# Minibinder variants against a Haloarcula PadR family regulator

Target, a PadR family transcriptional regulator from an unclassified Haloarcula: MPSQRELLLMLFEESEQHKIEGRTRLQKLVFLVQQLWDQSDSEVFNFEPYDYGPFSADILHELDHMEEDGLIEEQVTRLPKGKKYTYTLTDQGEQYLSETSDVSDGEIGSVVQRVISQFDSMPISRLLEYVYNKFPDYTVNSKL

Starting binder, 64 residues: MSIEELLKFFEANNPPPDAKEFISMMTKMEDKLEENGPDSPEARAQLEDLMEYFFELQMEKALQ

The two are predicted to dock like this:
């Protein structure tokens, strides 16, 4: 089973330009990898039900650690409302993953490839709709 | 419904609106953008910015 760091690095490596735009998208892609992996009774990140579907704070904490260690780069873009966070795999991060390559065993590596291929090109509204409707156990009941 | 009206709706509601309804409204706007093709690039960007804004608000609440 991969570490939290290894799972995130595999996801960045498979993404177009080694880049994922928006923490919303990143959260849902990681969730989908964990759900589609046959060993689903083992969780790399703990996801909790939230208003807008599954969420894991540990993803954000690990991203901070990975940036601190130079494995990814965080770019913050100001929007008319709020901010957008973009994460890019660095050369150090790519090297780190290659040195731990027995972690990307055929199963999890194949699942990451499938998730990126199927979902990374979706508009964010479609991705959220899919996850929200497909995984009702990860939505907050009624009283928001 | 326009993006402007949607923004005003969410600014007036505190706490955030029902997530199921929000996602339904966003996907209907996405359907309209797909139908309108190339003359919607600004509206598409606004929709995506709006969705990022509301998810970031929910993320901030979760981290407290």
């Amino acid at each position: 089973m991969p570490s939290q760091r290894e799972l995130l690095l595999m996801l960045f490596e498979e993404s177009e330009q080694h880049k994922i735009e928006g923490r919303t998208r990143l959260q849902k892609l990681v969730f989908l990898v964990q759900q589609l992996w046959d060993q689903s009774d083992s969780e790399v990140f703990n996801f909790e039900p939230y208003d807008y579907g599954p969420f894991s704070a540990d993803i954000l904490h690990e991203l901070d650690h990975m940036e601190e260690d130079g494995l990814i780069e965080e770019q913050v873009t100001r929007l008319p409302k709020g901010k957008k966070y973009t994460y890019t795999l660095t050369d150090q991060g790519e090297q780190y993953l290659s040195e731990t390559s027995d972690v990307s065993d055929g199963e999890i590596g194949s699942v990451v490839q499938r998730v990126i291929s199927q979902f990374d090109s979706m508009p964010i509204s479609r991705l959220l709709e899919y996850v929200y409707n497909k995984f009702p156990d990860y939505t907050v009941n009624s009283k928001l | 419904m326009s993006i402007e009206e949607l923004l005003k709706f969410f600014e007036a509601n505190n706490p955030p609106p029902d997530a199921k309804e929000f996602i339904s409204m966003m996907t209907k706007m996405e359907d309209k953008l797909e139908e309108n093709g190339p003359d919607s690039p600004e509206a598409r960007a606004q929709l995506e910015d709006l969705m990022e804004y509301f998810f970031e608000l929910q993320m901030e609440k979760a981290l407290q």

The target site combines an aromatic loop (Tyr50, Asp51, Tyr52, Phe55), a helical stretch (Arg23, Thr24, Gln27), a lysine-rich segment (Leu79 to Tyr85) and the region from Pro123 to Tyr132. The binder meets it mainly with helices 2 and 3. All structures and binding outcomes here come from computation, not experiment.

Each variant mutates the running best, initially the starting binder. Its mutations are carried forward only if predicted binding improves.

## Variant 1

What Glu52 to Arg produces is weaker predicted binding. In helix 3, the glutamate hydrogen-bonds to target Thr24 and the backbone of Arg23. Arginine gives these up to reach the backbone of target Lys81 and Lys83, where a long, positive side chain may sit poorly among lysines.

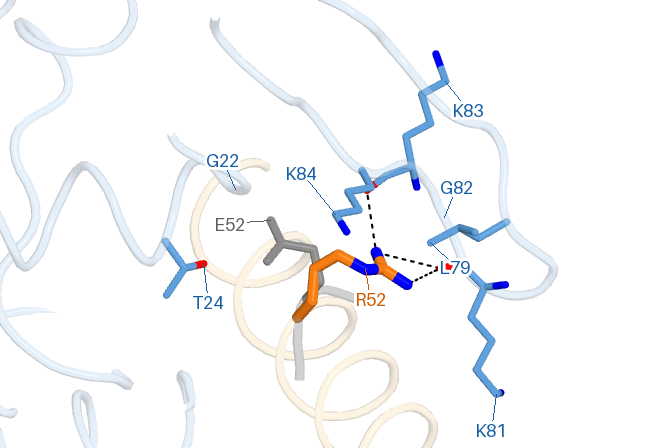
Glu52 to Arg near target Thr24, Lys81, Lys83 and Lys84, with the old side chain gray, the new one orange and target residues blue. Dashes in these pictures mark polar contacts in a single prediction; the text counts only contacts that most of the models share.

## Variant 2

The variant with Asp31 to Thr, Tyr53 to Arg and Lys61 to Leu is predicted to bind the target worse. In helix 2, position 31 trades its salt bridge with target Arg126 for a hydrogen bond. Position 53 shifts from target Lys81 to Leu79, while neither residue at 61 makes steady contact. Losing the charge pair is a plausible cost, though it is not isolated.

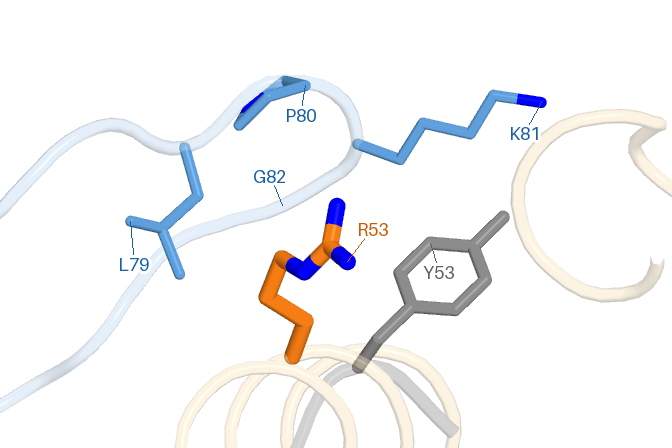
Tyr53 to Arg beside target Leu79, Pro80 and Lys81.

## Variant 3

With Met51 to Gln, Glu52 to Ser and Gln58 to Met, the binder's modelled hold is neither tighter nor looser. Gln51 only grazes target Ile124 and Ser125, and Ser52 lacks the glutamate's hydrogen bonds. Met58 adds target Asp51 to its contact with Tyr52. Gains and losses may cancel along helix 3.

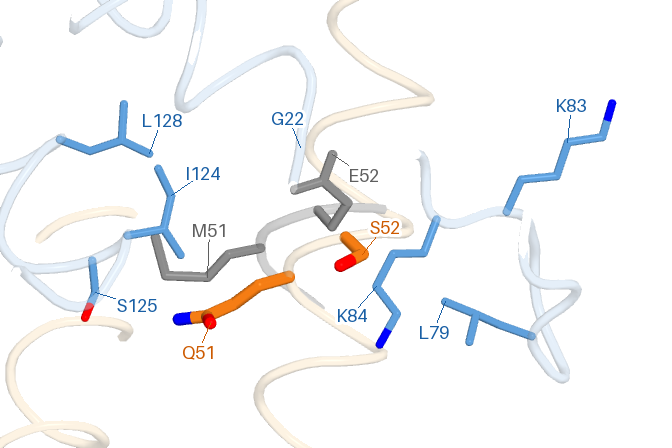
Glu52 to Ser and Met51 to Gln near target Lys84, Ile124 and Ser125.

## Variant 4

Per the model, combining Phe22 to Tyr, Glu30 to Asp and Glu52 to Asp probably impairs recognition of the target. Tyr22 still lies against target Tyr52. Asp52 keeps the hydrogen bond to target Thr24 and pairs with Lys84, but loses the Arg23 backbone. Asp30 no longer reaches target Arg126, suggesting that length matters there.

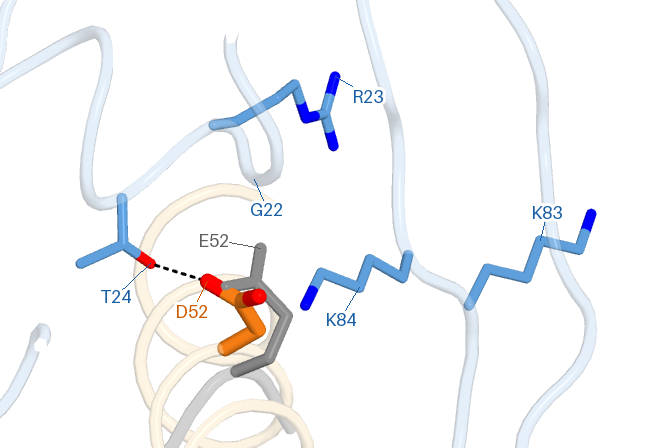
Glu52 to Asp among target Arg23, Thr24 and Lys84.

## Variant 5

Next to the running best, the variant with Asp31 to Leu, Glu34 to Val and Ala62 to Val is predicted to bind worse. Val62 meets target Tyr50 and Phe55 as alanine does. The likelier cost lies in helix 2, where hydrophobic side chains cannot replace the acids' salt bridges to target Arg126.

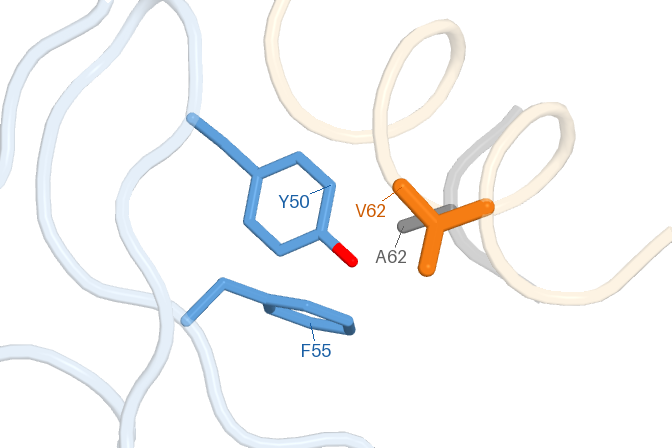
Ala62 to Val beside target Tyr50 and Phe55.

## Variant 6

The expected effect of Glu48 to Asn is that binding gets neither stronger nor weaker. Either side chain merely brushes target Ile124, so the charge at this edge of helix 3 seems to matter little.

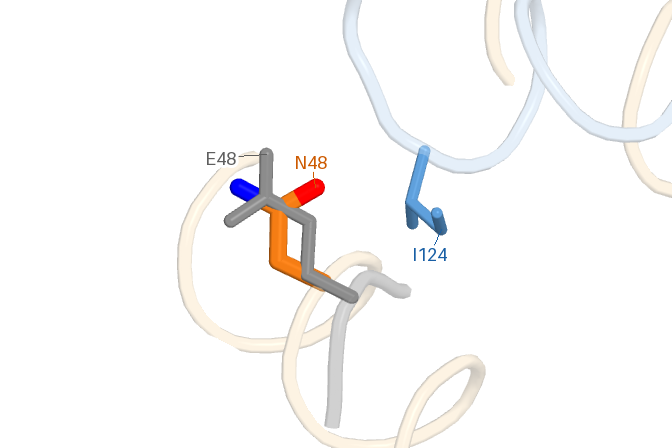
Glu48 to Asn near target Ile124.

## Variant 7

Ala62 to Tyr leaves predicted binding essentially unaltered. The tyrosine rests against target Tyr50 but loses alanine's contact with Phe55. The ring apparently fits without adding grip in this setting.

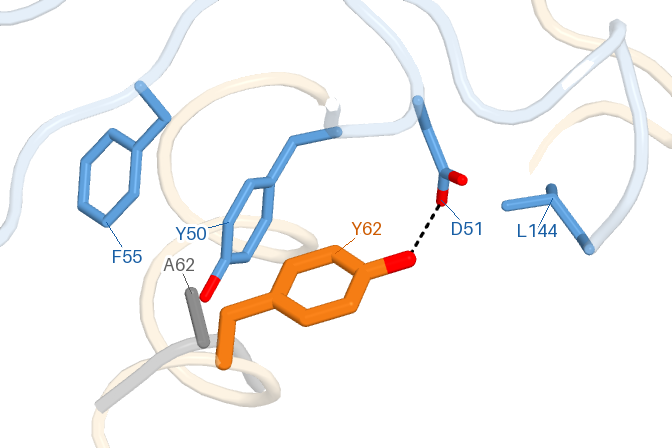
Ala62 to Tyr near target Tyr50, Asp51 and Phe55.

## Variant 8

The Gln58 to Asn variant is expected to bind about equally. The shorter amide stays against target Tyr52 and also touches Asp51, an extra contact that brings no evident benefit.

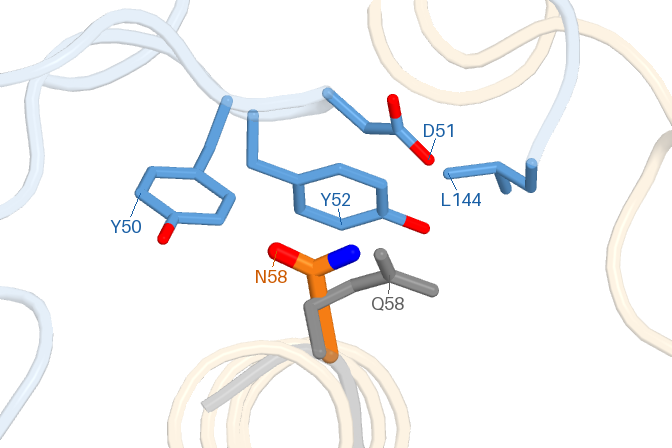
Gln58 to Asn beside target Asp51 and Tyr52.

## Variant 9

With Thr27 to Val, Phe55 to Ala and Glu56 to Asp, the binder's modelled hold is tighter. Val27 adds target Ser125 to its contact with Glu129. Ala55 keeps target Thr24 and Tyr52 but lets go of Gln27 and Lys28, while Asp56 retains the Arg23 salt bridge and leaves Tyr85. Smaller side chains may let helix 3 seat more comfortably, although no single mutation can be credited. All three enter the running best.

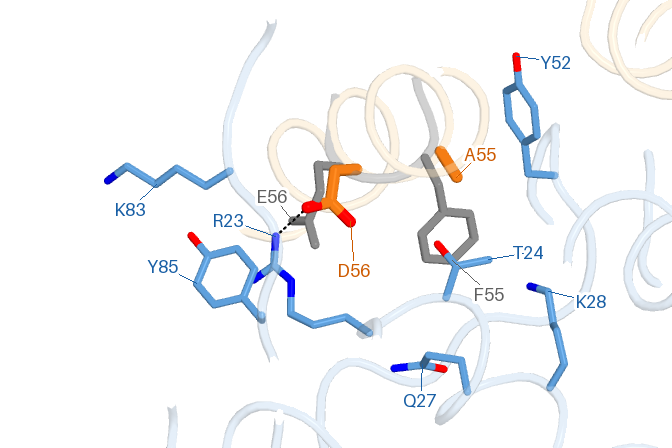
Phe55 to Ala and Glu56 to Asp near target Arg23, Thr24, Gln27 and Tyr52.

## Variant 10

Per the model, combining Val27 to Glu, Glu30 to Met and Met59 to Leu probably impairs recognition. Glu27 gains a salt bridge with target Arg126 but sits close to the like charge of Glu129, and Met30 loses Arg126. Leu59 exchanges target Thr24 for Gln27, while binder Asp56 loses its salt bridge. Repulsion and lost contacts may outweigh the new pairing.

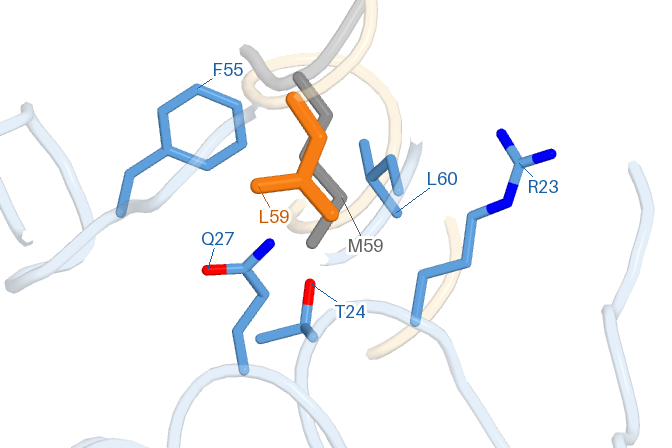
Met59 to Leu among target Arg23, Thr24, Gln27 and Phe55.

## Variant 11

Next to the running best, the Phe54 to Leu variant is expected to bind about equally well. The phenylalanine only skims target Tyr52, and leucine has no lasting contact, so there seems little to lose. Nearby salt bridges rearrange without apparent net effect.

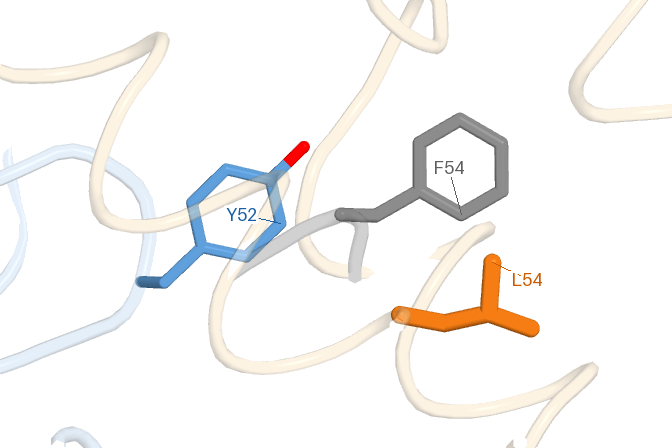
Phe54 to Leu near target Tyr52.

## Variant 12

The predicted effect of Lys20 to Leu is weaker binding. Both side chains lie against target Tyr132 from helix 2, and binder Glu52 loses its contact with target Gly22. These contacts do not clearly explain the decline.

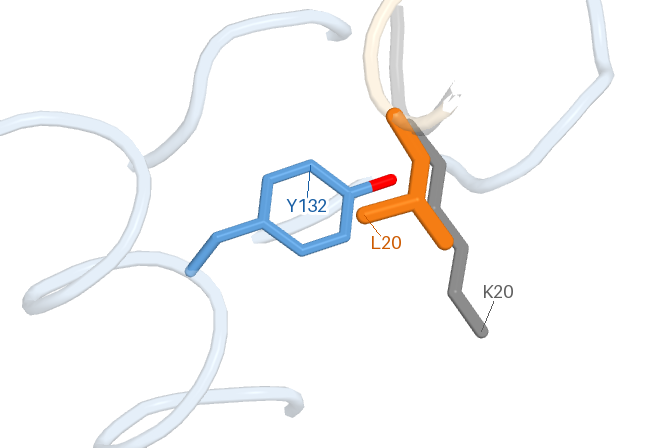
Lys20 to Leu beside target Tyr132.

## Variant 13

What Met26 to Asn, Glu48 to Phe and Asp56 to Phe produce is far weaker predicted binding. The model cannot place this binder reliably, so its contacts are unknown. In the running best, Met26 grazes target Ser125, Glu48 touches Ile124 and Asp56 pairs with Arg23. Replacing that small acid with a bulky ring is one plausible cause.

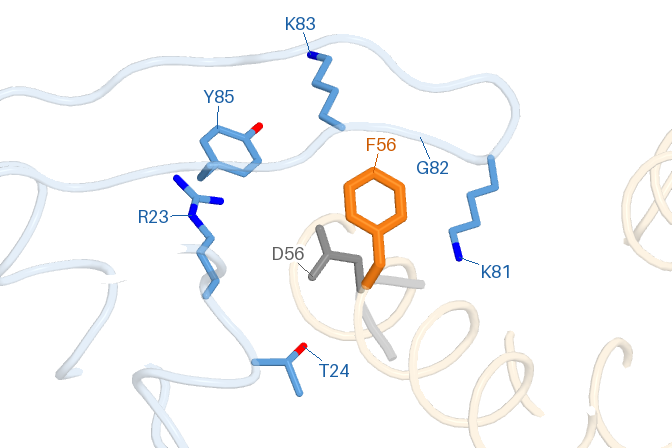
Asp56 to Phe near target Arg23, Thr24 and Tyr85.

## Variant 14

The Glu52 to Ser variant is predicted to bind better, and becomes the running best. By this stage the glutamate only leans on target Gly22, without its original hydrogen bonds. Serine makes light contact with target Glu21, Gly22 and Ile124. Binder Glu48 gains a salt bridge with target Arg25 and binder Leu7 meets Lys81, though Asp56 loses its pairing with Arg23.

A small neutral residue may let the helix settle. Variant 3 shows no gain with the same serine, but has other mutations and replaces a glutamate that still makes hydrogen bonds.

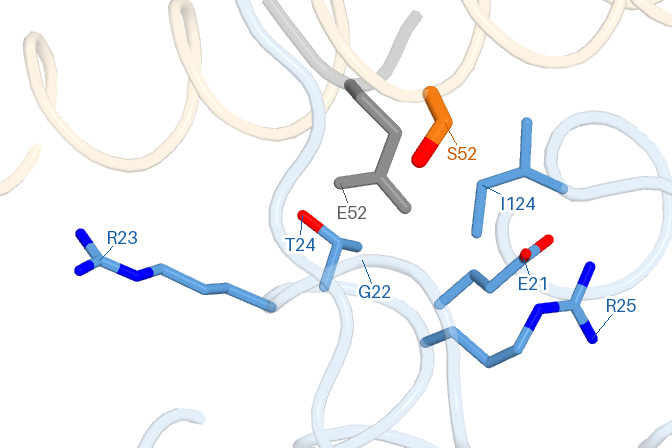
Glu52 to Ser near target Glu21, Gly22 and Ile124.

## Variant 15

With Met26 to Leu, Glu34 to His and Tyr53 to Arg, the binder's modelled hold is looser. Leu26 preserves contact with target Ser125, but His34 loses the Arg126 salt bridge, and binder Glu30 loses its hydrogen bond to Ser125. Arg53 leaves target Lys81 and Gly82 to lie by Leu79, Lys83 and Lys84. As in variant 2, a lost acid and an arginine near lysines are both suspects.

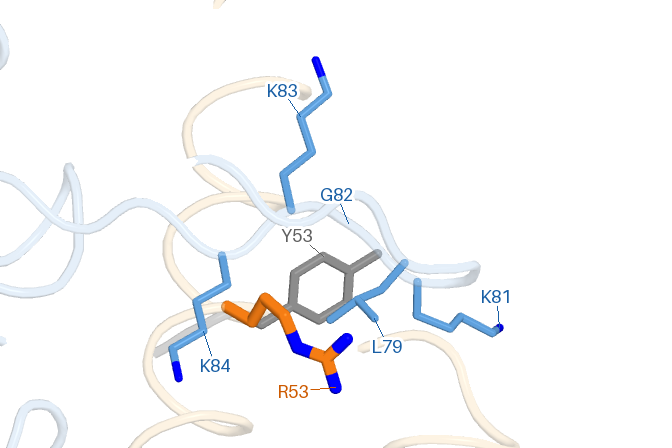
Tyr53 to Arg near target Leu79, Lys81, Lys83 and Lys84.

## Variant 16

Per the model, combining Asp49 to Tyr, Met51 to Glu and Leu63 to Tyr probably impairs recognition severely. Tyr49 forfeits a salt bridge with target Lys84, and Glu51 puts a charge against hydrophobic Ile124. Tyr63 meets target Leu60 in place of Tyr50 and Phe55. Any of these helix 3 changes could contribute, as could binder Glu30 losing its hydrogen bond to target Ser125 and its contact with Arg126.

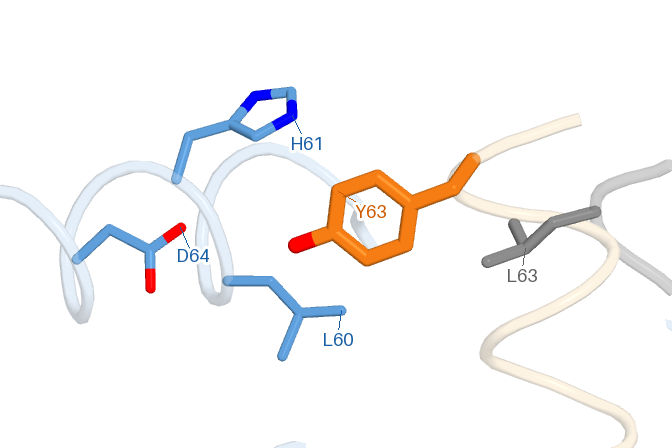
Leu63 to Tyr near target Leu60, His61 and Asp64, with the old binder laid onto the new pose.

## Variant 17

Next to the running best, the variant with Leu7 to Lys, Glu30 to Met and Asp31 to Ile is predicted to bind far worse. In helix 1, Lys7 drops the contact with target Lys81, perhaps through repulsion. Met30 keeps only target Pro123, and Ile31 scarcely reaches Arg126. Stripping the polar partners from target Ser125 and Arg126 probably contributes.

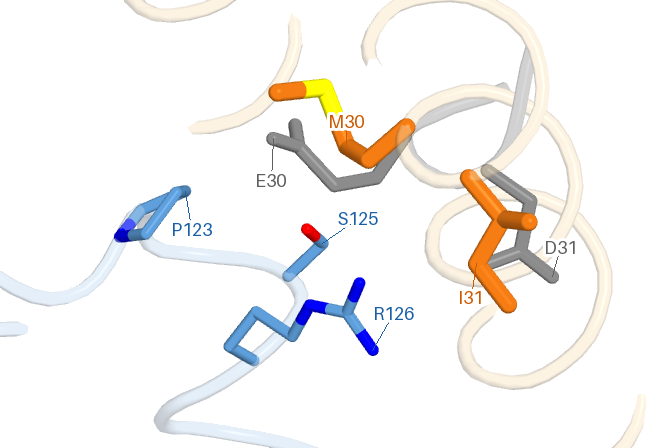
Glu30 to Met and Asp31 to Ile near target Pro123, Ser125 and Arg126.

## Variant 18

The effect of Pro17 to Leu, Glu48 to Asn and Ala62 to Tyr is stronger predicted binding, and all three are kept. Loop residue Leu17 makes a backbone hydrogen bond to target Tyr52, which proline only brushes. Tyr62 lies against target Tyr50 and Phe55 and hydrogen-bonds to Asp51. Asn48 gives up glutamate's contacts, including the target Arg25 salt bridge, while binder Asn13 and Asn14 gain hydrogen bonds to Lys81.

Asn48 and Tyr62 are each neutral on the starting binder, so the gain may reflect Leu17, the combination or the changed background.

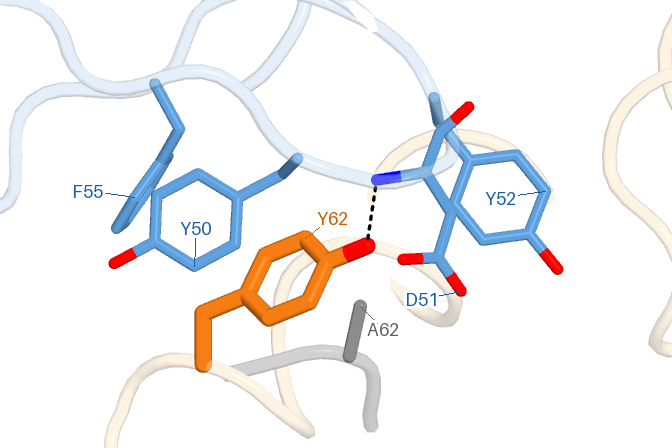
Ala62 to Tyr beside target Tyr50, Asp51, Tyr52 and Phe55, with the old binder laid onto the new pose.

## The best design

Variant 18 is the overall best: MSIEELLKFFEANNPPLDAKEFISMMVKMEDKLEENGPDSPEARAQLNDLMSYFADLQMEKYLQ

It carries Pro17 to Leu, Thr27 to Val, Glu48 to Asn, Glu52 to Ser, Phe55 to Ala, Glu56 to Asp and Ala62 to Tyr. Its predicted binding is far better than the starting binder's, with a confidently modelled interface.

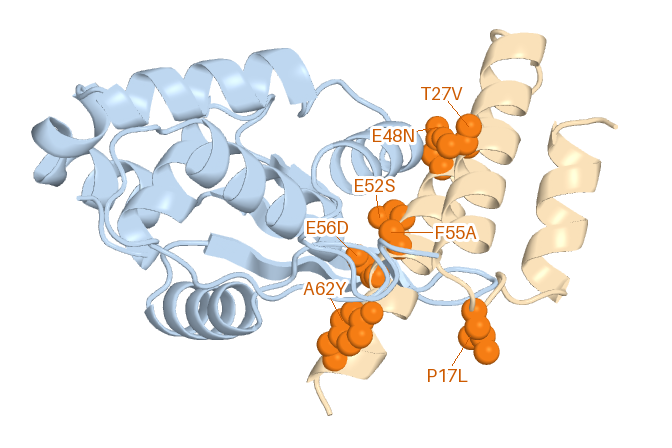
The final complex, with the target pale blue, the binder pale orange and side chains that differ from the start as orange spheres.

## What this target wants

The predictions favor acids at binder positions 30, 31 and 34, facing target Ser125 and Arg126. Every variant that alters one fares worse, though always alongside other mutations.

Near target Gly22, Arg23 and Thr24, they favor compact side chains: Ser52, Ala55 and Asp56, the last hydrogen-bonding to Arg23 and Thr24 in the final model. The target's aromatic loop takes hydrophobic or aromatic partners in binder Phe22, Met59, Tyr62 and Leu63, with polar support from Gln58, Lys61 and the Leu17 backbone. The lysine-rich segment is met by binder Tyr53, the Asn13 and Asn14 loop, and Asp49, which pairs with target Lys84.

The predictions disfavor arginine at binder position 52 and leucine at 20. On the less direct evidence of combined mutations, they also argue against arginine at 53, a bulky ring at 56, and an acid at 27 beside target Glu129.